Engineer: What surface does the binder cover?

Analyst: A patch of helices, loops and strand residues on a bacterial orotidine 5'-phosphate decarboxylase. The 64-residue minibinder lays its first helix across it, with some help from the second. Every structure and binding outcome here is computed, not measured.

Engineer: The target sequence is MNNIFEKIIVAVDVINFDEFQVSFSKTKDTFLWYKIHSIFLKEHRRIVDILRENDKKVFLDLKFFDIPATVEKHIMVISDFADMFTVHLLSGKDCLKRVVGVSFEKGVIPVGVSVLTSFSRDDLMDIGIVNDVIDEVLRLVELGVSEGITHFVCSPMEVDVIKNEFPNVKLITPGIRITGQVDDQKRVMTLKEALGKGVDWVVMGRDIMRLNDPREILNYV

The starting binder is MSELEKMKRRLENEELYLEIRKNQIEKEYEKTGGKTSGKKYIRYLETYDRYLKFYEKFLEKLKK

Here is the predicted structure of the unmutated complex.
């Protein structure tokens, strides 16, 4: 029942340490998971130390995409502080098999990335992929599953299709808002809708920071 | 994270993978009417064997 705060990954989408401290101070008594991206490249030691000292879980979202030996070295380095990390499924069968092997040994969870949310059908065509976006997502998820990947990032629009084909995989969904309305133009999936679809984690940033008390998130589930 | 916690996470991951694989095998069997190459099932058994061996190591570590 009281696991909702553990299903929300706080997006640390900031570029300096002071902004991280503001976000962390507001969120640390409520949430378990933190996603690190750009700030990692600059402030990783300070941020990681703070998160680990406060018993937080770290989702390192750098979308590793390199030859197998290099990705293995990345995993060996990050395994001391990361709990989950992203690897691009375009890395291929051999790389993914080796990623799973070293990740199991180190006790860290690889999270597969299929088609970047910025990609349209035309973007896929430009790189020689003839599948529609959703078909390519399913193809890459299947590749990941065949090699031992159990966790995936996906867009909200992909949740039902992936769960239908692979009902037991774990899904992490960005692009979730407290309410479905953004200004006047675009509807996005709400936190309530995502949880109802069986998403395992949602990634949220700005909506959490706009609440007076982060525990108010319970009013929107 | 302690060594025991790392081992426990690996066991949980392998259990999840075994569950996912079992579902794929069942789905393929239903879809094909039982006419499969058996490759997924063999890999499932290999994974299950690896899981059991690692679980034994985990239990030995708990005794110490």
């Amino acid at each position: 029942m009281n696991n909702i705060f553990e299903k929300i990954i706080v997006a640390v989408d900031v570029i300096n340490f002071d902004e991280f401290q503001v976000s962390f101070s507001k969120t640390k008594d409520t949430f378990l998971w933190y996603k690190i991206h750009s700030i990692f490249l600059k402030e990783h030691r300070r941020i990681v130390d703070i998160l680990r000292e406060n018993d937080k879980k770290v989702f390192l979202d750098l979308k590793f995409f390199d030859i197998p030996a290099t990705v293995e070295k990345h995993i060996m380095v990050i395994s001391d502080f990361a709990d989950m990390f992203t690897v691009h499924l375009l890395s291929g069968k051999d790389c993914l098999k080796r990623v799973v092997g070293v990740s199991f040994e180190k006790g860290v969870i690889p999270v597969g990335v299929s088609v970047l949310t910025s990609f349209s059908r035309d973007d896929l065509m430009d790189i020689g992929i003839v599948n529609d976006v959703i078909d390519e997502v399913l193809r890459l998820v299947e590749l990941g599953v065949s090699e031992g990947i159990t966790h995936f990032v996906c867009s909200p629009m992909e949740v039902d299709v992936i769960k239908n084909e692979f009902p037991n995989v774990k899904l992490i969904t960005p692009g979730i808002r407290i309410t479905g309305q953004v200004d006047d133009q675009k509807r996005v999936m709400t936190l309530k809708e995502a949880l109802g679809k069986g998403v395992d984690w949602v990634v949220m940033g700005r909506d959490i920071m706009r609440l007076n008390d982060p525990r108010e998130i319970l009013n929107y589930v | 994270m302690s060594e025991l916690e790392k081992m426990k996470r690996r066991l949980e991951n392998e259990e999840l993978y075994l569950e996912i694989r079992k579902n794929q095998i069942e789905k393929e069997y239903e879809k094909t009417g039982g006419k499969t190459s058996g490759k997924k099932y063999i890999r499932y058994l290999e994974t299950y064997d690896r899981y059991l061996k690692f679980y034994e190591k985990f239990l030995e570590k708990l005794k110490k």

Take R10K/K27D first. In the binder's first helix, R10 rests on target F104, while K27 forms a salt bridge with target E165 and hydrogen bonds to the backbone of N164 and E165. What happens?

Analyst: The variant scores below the start and has no reliable pose. Aspartate may be repelled by E165, but the two mutations cannot be judged separately.

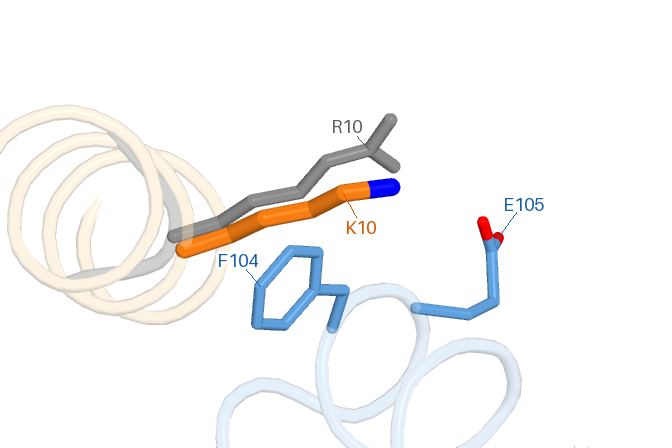
R10K overlaid on the starting pose near target F104 and E105, with the old side chain gray, the new one orange and target residues blue. These views use one predicted model apiece and draw its polar contacts as dashes; the discussion ignores those that don't recur across predictions.

Engineer: What about K27H alone, at that same salt bridge?

Analyst: It also ranks lower, with uncertain placement. Histidine is shorter and mostly uncharged, so it probably cannot replace lysine's links to the target loop and E165.

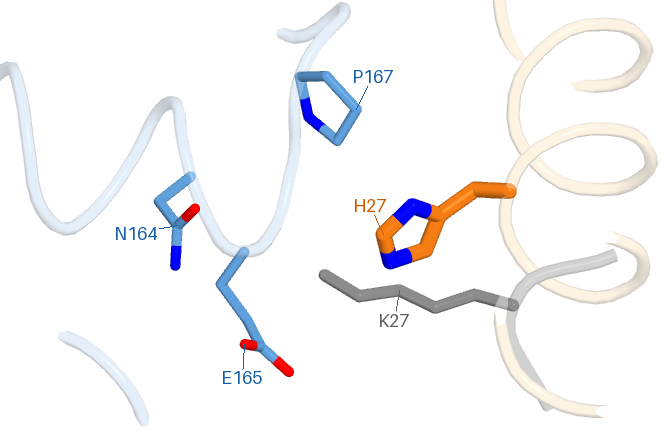
K27H beside target N164, E165 and P167.

Engineer: Binder Y17 lies against target G148 and T150. How does Y17E fare?

Analyst: It is predicted to be harmful, and no dependable pose emerges. A negative charge may be costly against these uncharged residues.

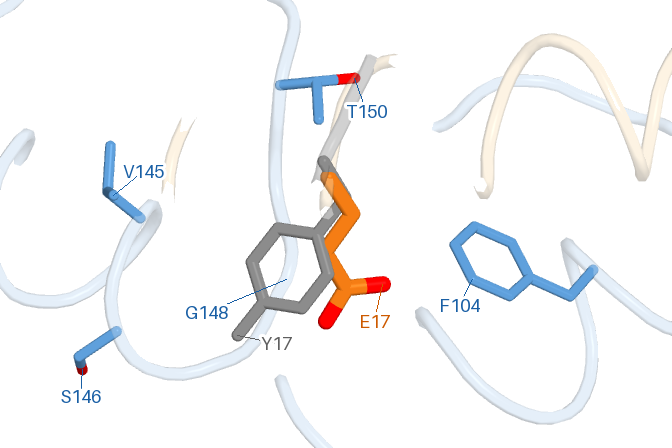
Y17E overlaid on the starting pose near target F104, G148 and T150.

Engineer: Next is R9Y/E14L. Binder R9 forms a salt bridge with target D83, touches I109 and bonds to the G107 backbone, though it sits near positively charged K57. Binder E14 touches target F104.

Analyst: Predicted affinity falls, and the binding arrangement is unclear. Losing the salt bridge is a plausible cause, though E14L could contribute.

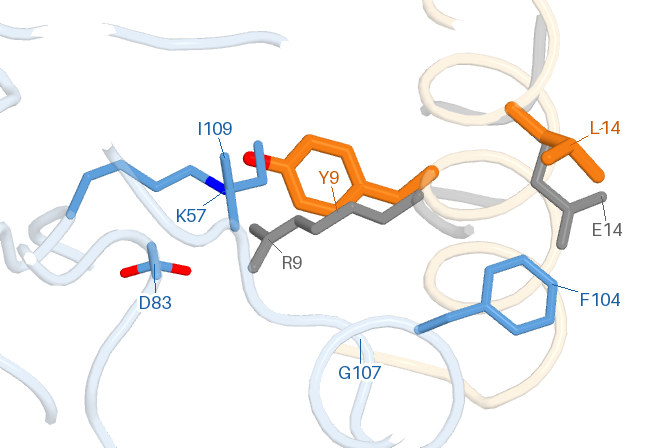
R9Y/E14L with target K57, D83, F104, G107 and I109.

Engineer: And E19Q, where the binder's glutamate leans on target N168?

Analyst: It is predicted to be harmless but no better, so the start remains the current lead. Glutamine only grazes N168, while binder R10 and R21 gain bonds to target backbone and binder N13 leaves F104. The charge seems dispensable here.

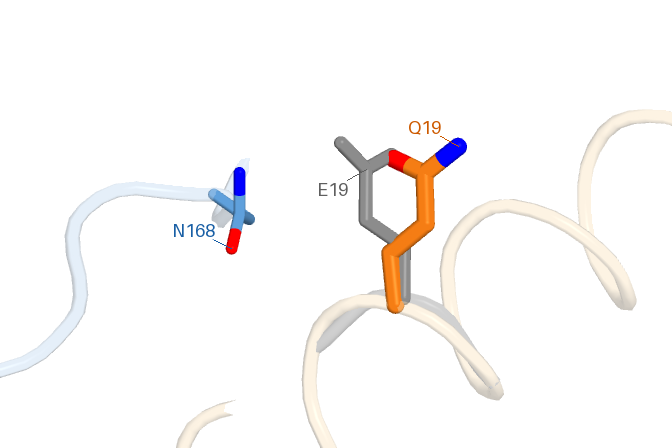
E19Q next to target N168.

Engineer: Consider L16I/K27D. Binder L16 sits against target T150 and K170, and K27 pairs with target E165.

Analyst: That scores below the current lead, without a trustworthy pose. Aspartate near E165 is again a suspect, and isoleucine's branching may suit the helix less well. Neither effect is isolated.

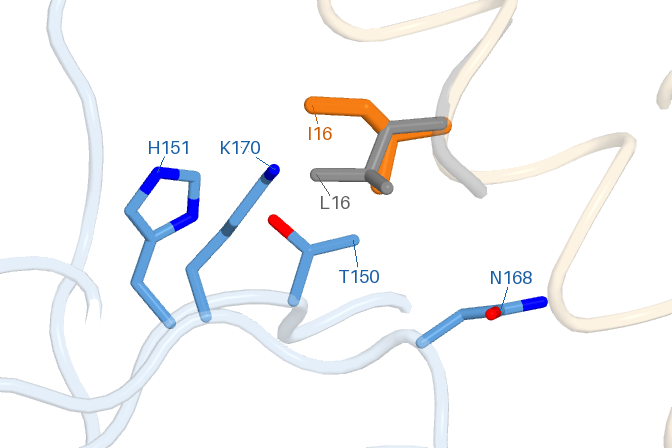
L16I overlaid on the starting pose near target T150, N168 and K170.

Engineer: What of E14F/I20N/N23F/K27S? Binder E14 touches target F104, I20 nestles against T150, N168 and V169, N23 skims P167 and N168, and K27 holds E165.

Analyst: The combination ranks lower and cannot be placed with confidence. It removes both hydrophobic packing and a salt bridge, either of which could explain the result.

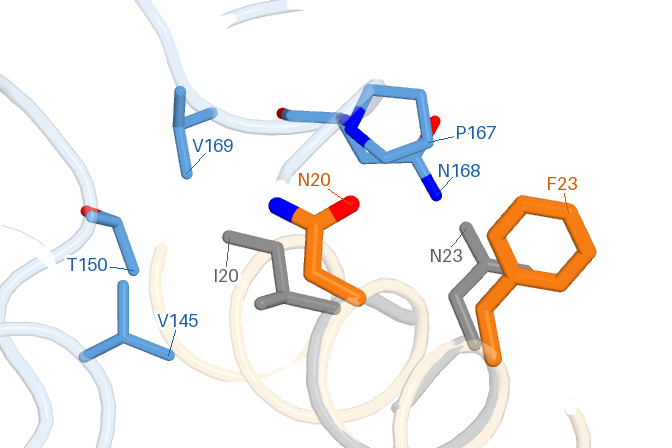
I20N/N23F overlaid on the starting pose near target T150, P167, N168 and V169.

Engineer: Binder N13 touches only target F104. What does N13M do?

Analyst: Predicted affinity rises, and this variant becomes the current lead. Methionine keeps F104 and reaches target G107, V108 and I109. A flexible, nonpolar side chain probably fills this largely hydrophobic spot better than a short amide.

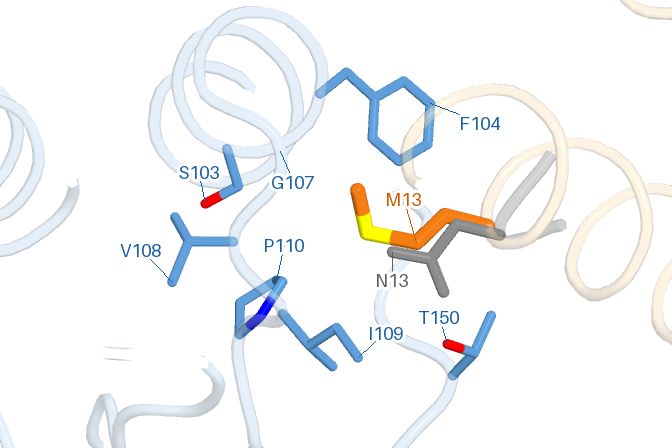
N13M among target F104, G107, V108 and I109.

Engineer: Now Q24D/K27Y. Binder Q24 brushes target V145 and F166, and K27 bonds to the backbone of N164 and E165.

Analyst: It scores far below the current lead, with no credible pose. Adding an acid and removing a positive charge near E165 may be a poor match, though their shares are unknown.

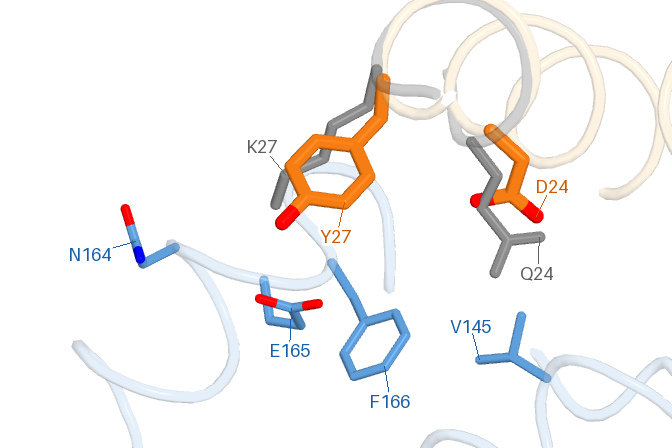
Q24D/K27Y overlaid on the current lead's pose near target V145, N164, E165 and F166.

Engineer: Binder K31 has no lasting contact with the target. Does K31R matter?

Analyst: It ranks about level and is not kept. Arginine finds no stable partner either, which fits the unchanged result.

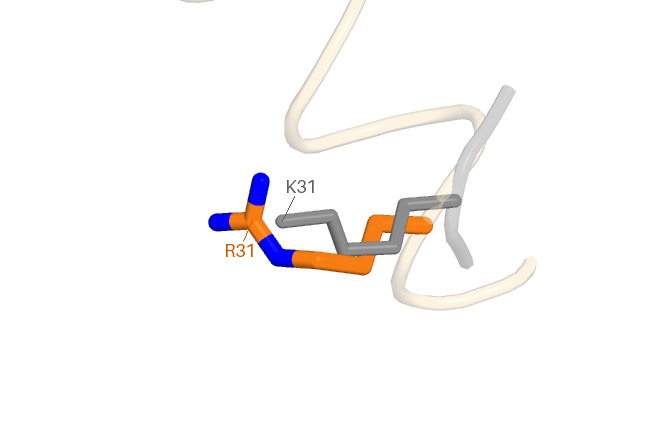
K31R, with no target residue close enough to draw.

Engineer: What about R10S, where the binder's arginine rests on target F104?

Analyst: The mutation is predicted to be helpful and joins the current lead. Serine still touches F104 and hydrogen bonds to its backbone. Binder K6 and R21 gain backbone bonds to target S79 and S146, while a few packing contacts go, including binder M13's with F104. A smaller residue may let the helix settle better.

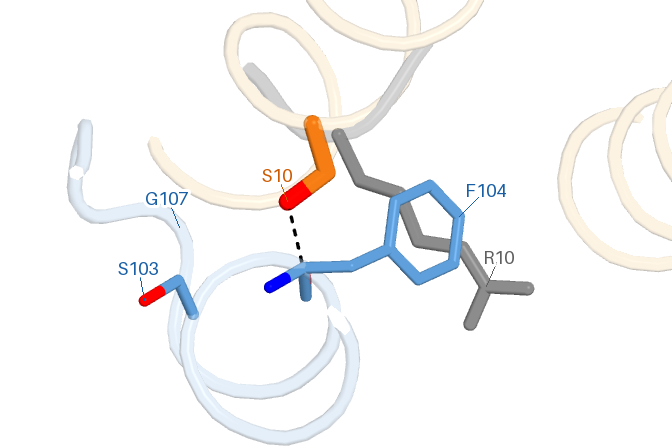
R10S beside target S103, F104 and G107.

Engineer: Then Y17N/K27R. Binder Y17 lies on target G148 and T150, and K27 now bonds only to the E165 backbone.

Analyst: This pair ranks higher, and both mutations carry forward. Asparagine keeps tyrosine's partners, while arginine bonds to the N164 and E165 backbone and forms a salt bridge with E165. Binder I20, N23 and Q24 also gain contacts. Arginine's reach and extra hydrogen-bond donors could explain this, but asparagine may share the credit.

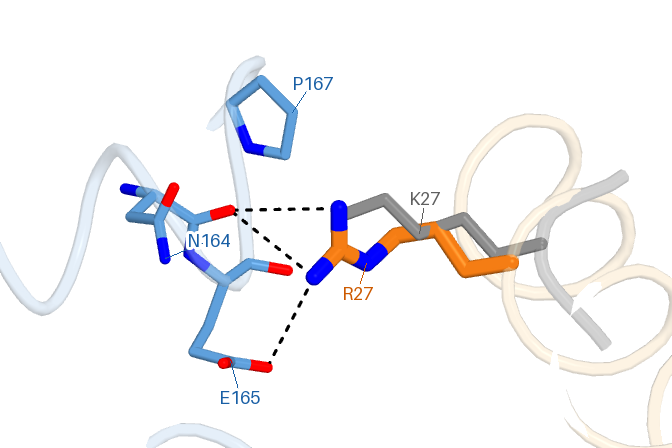
K27R with target N164, E165 and P167.

Engineer: How about E14Q/K31R/F58Y/K64Q? Binder E14 touches target F104 and K31 just reaches E165. F58, in the second helix, and K64, at the tail, make no persistent contact.

Analyst: The variant scores above the current lead and replaces it. Q14 stays on F104, R31 forms a salt bridge with E165, and Y58 and Q64 remain off the target. Binder M13 regains F104 as binder R50 and F54 lose it. The new bridge may help, but K31R alone made no difference earlier, so no single mutation earns the credit.

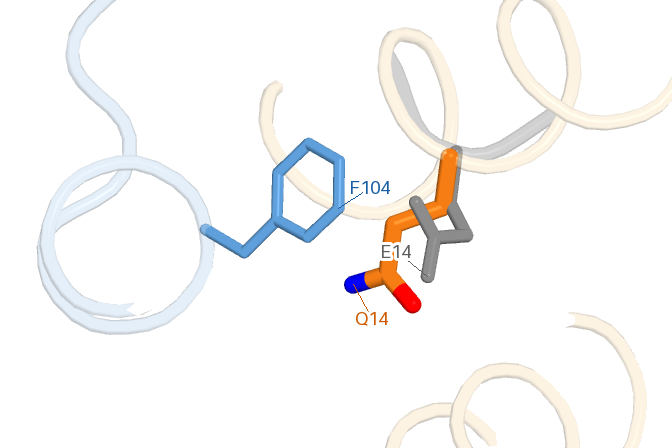
E14Q against target F104.

Engineer: Binder N23 now sits on target P167. What does N23H change?

Analyst: Predicted affinity holds roughly steady, and asparagine stays. Histidine keeps the P167 contact, although binder E19 loses a hydrogen bond to target N168. Either side chain seems to serve.

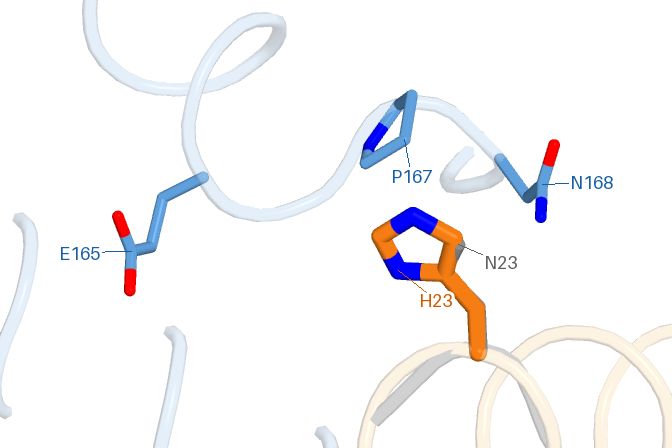
N23H near target E165, P167 and N168.

Engineer: And S10R, replacing the serine that touches target F104 and bonds to its backbone?

Analyst: It ranks far lower. Arginine keeps those contacts, touches target G107 and adds a salt bridge with E105. However, binder K6 loses target S79, R9 loses I109 and M13 loses F104. Its bulk may unseat its neighbors, so a new salt bridge is no guarantee of a gain.

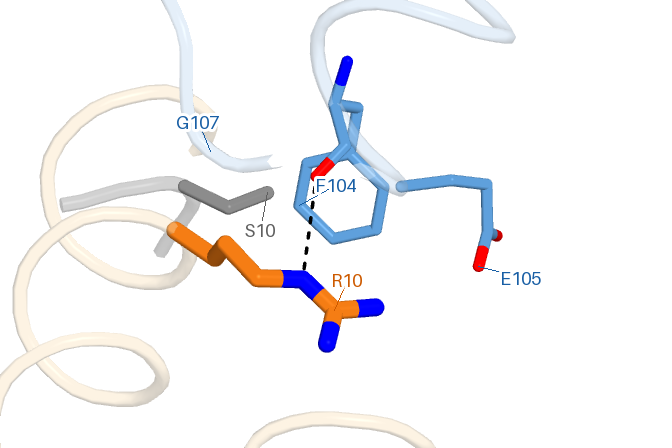
S10R with target F104, E105 and G107.

Engineer: What about R9H/N23W? Binder R9 has its salt bridge to target D83, backbone bonds to D83 and G107, and packing on I109. Binder N23 touches target P167.

Analyst: Together they are predicted to be harmful. Histidine merely grazes G107, tryptophan lies on E165 and P167, and binder K6 and E19 lose hydrogen bonds. Losing arginine's network is the likelier cause, though tryptophan is not cleared.

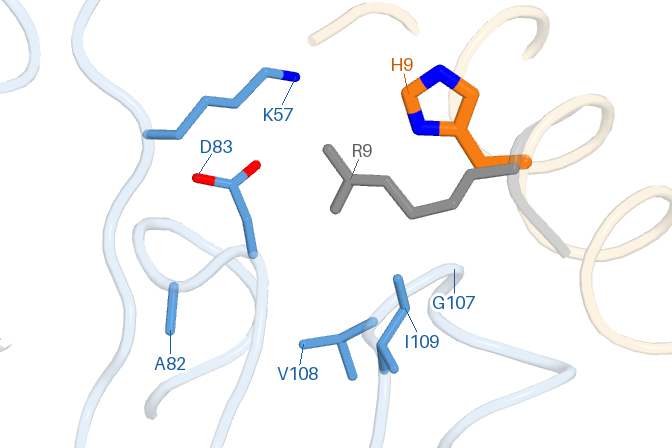
R9H near target D83, G107 and I109.

Engineer: Binder N17 touches target G148. How does N17A do?

Analyst: Predicted affinity falls. Alanine still touches G148, but further along, binder N23 loses target P167, and Q24 and R27 lose bonds to the E165 backbone. Alanine may be too small to position the helix, though the local contacts do not show why.

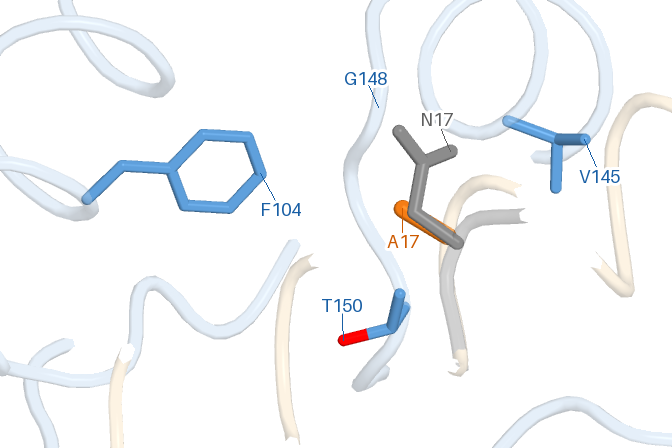
N17A near target F104, V145, G148 and T150.

Engineer: Which design comes out best?

Analyst: The one carrying R10S/N13M/E14Q/Y17N/K27R/K31R/F58Y/K64Q. It ranks far higher than the start, with a confidently predicted interface.

Its sequence is MSELEKMKRSLEMQELNLEIRKNQIEREYERTGGKTSGKKYIRYLETYDRYLKFYEKYLEKLKQ

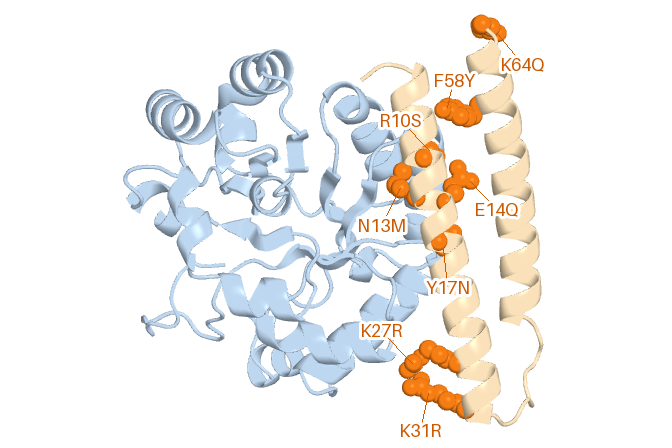
The final complex, with the target pale blue, the binder pale orange and mutated side chains as orange spheres.

Engineer: So what does this target want from a binder?

Analyst: The predictions favor a helix with a nonpolar middle and positive anchors on either side. Binder M13 covers target F104 and G107 through I109, while L16 and I20 flank T150. Binder R9 pairs with target D83, R27 and R31 with E165, and R43, from the second helix, with E147. Small serine is preferred at binder position 10 and asparagine over alanine at 17, while 19 and 23 tolerate some change.

The predictions argue against arginine at 10, glutamate at 17 and histidine at 27. Every variant that removes the positive charge at 9 or 27 ranks lower, although most carry other mutations too.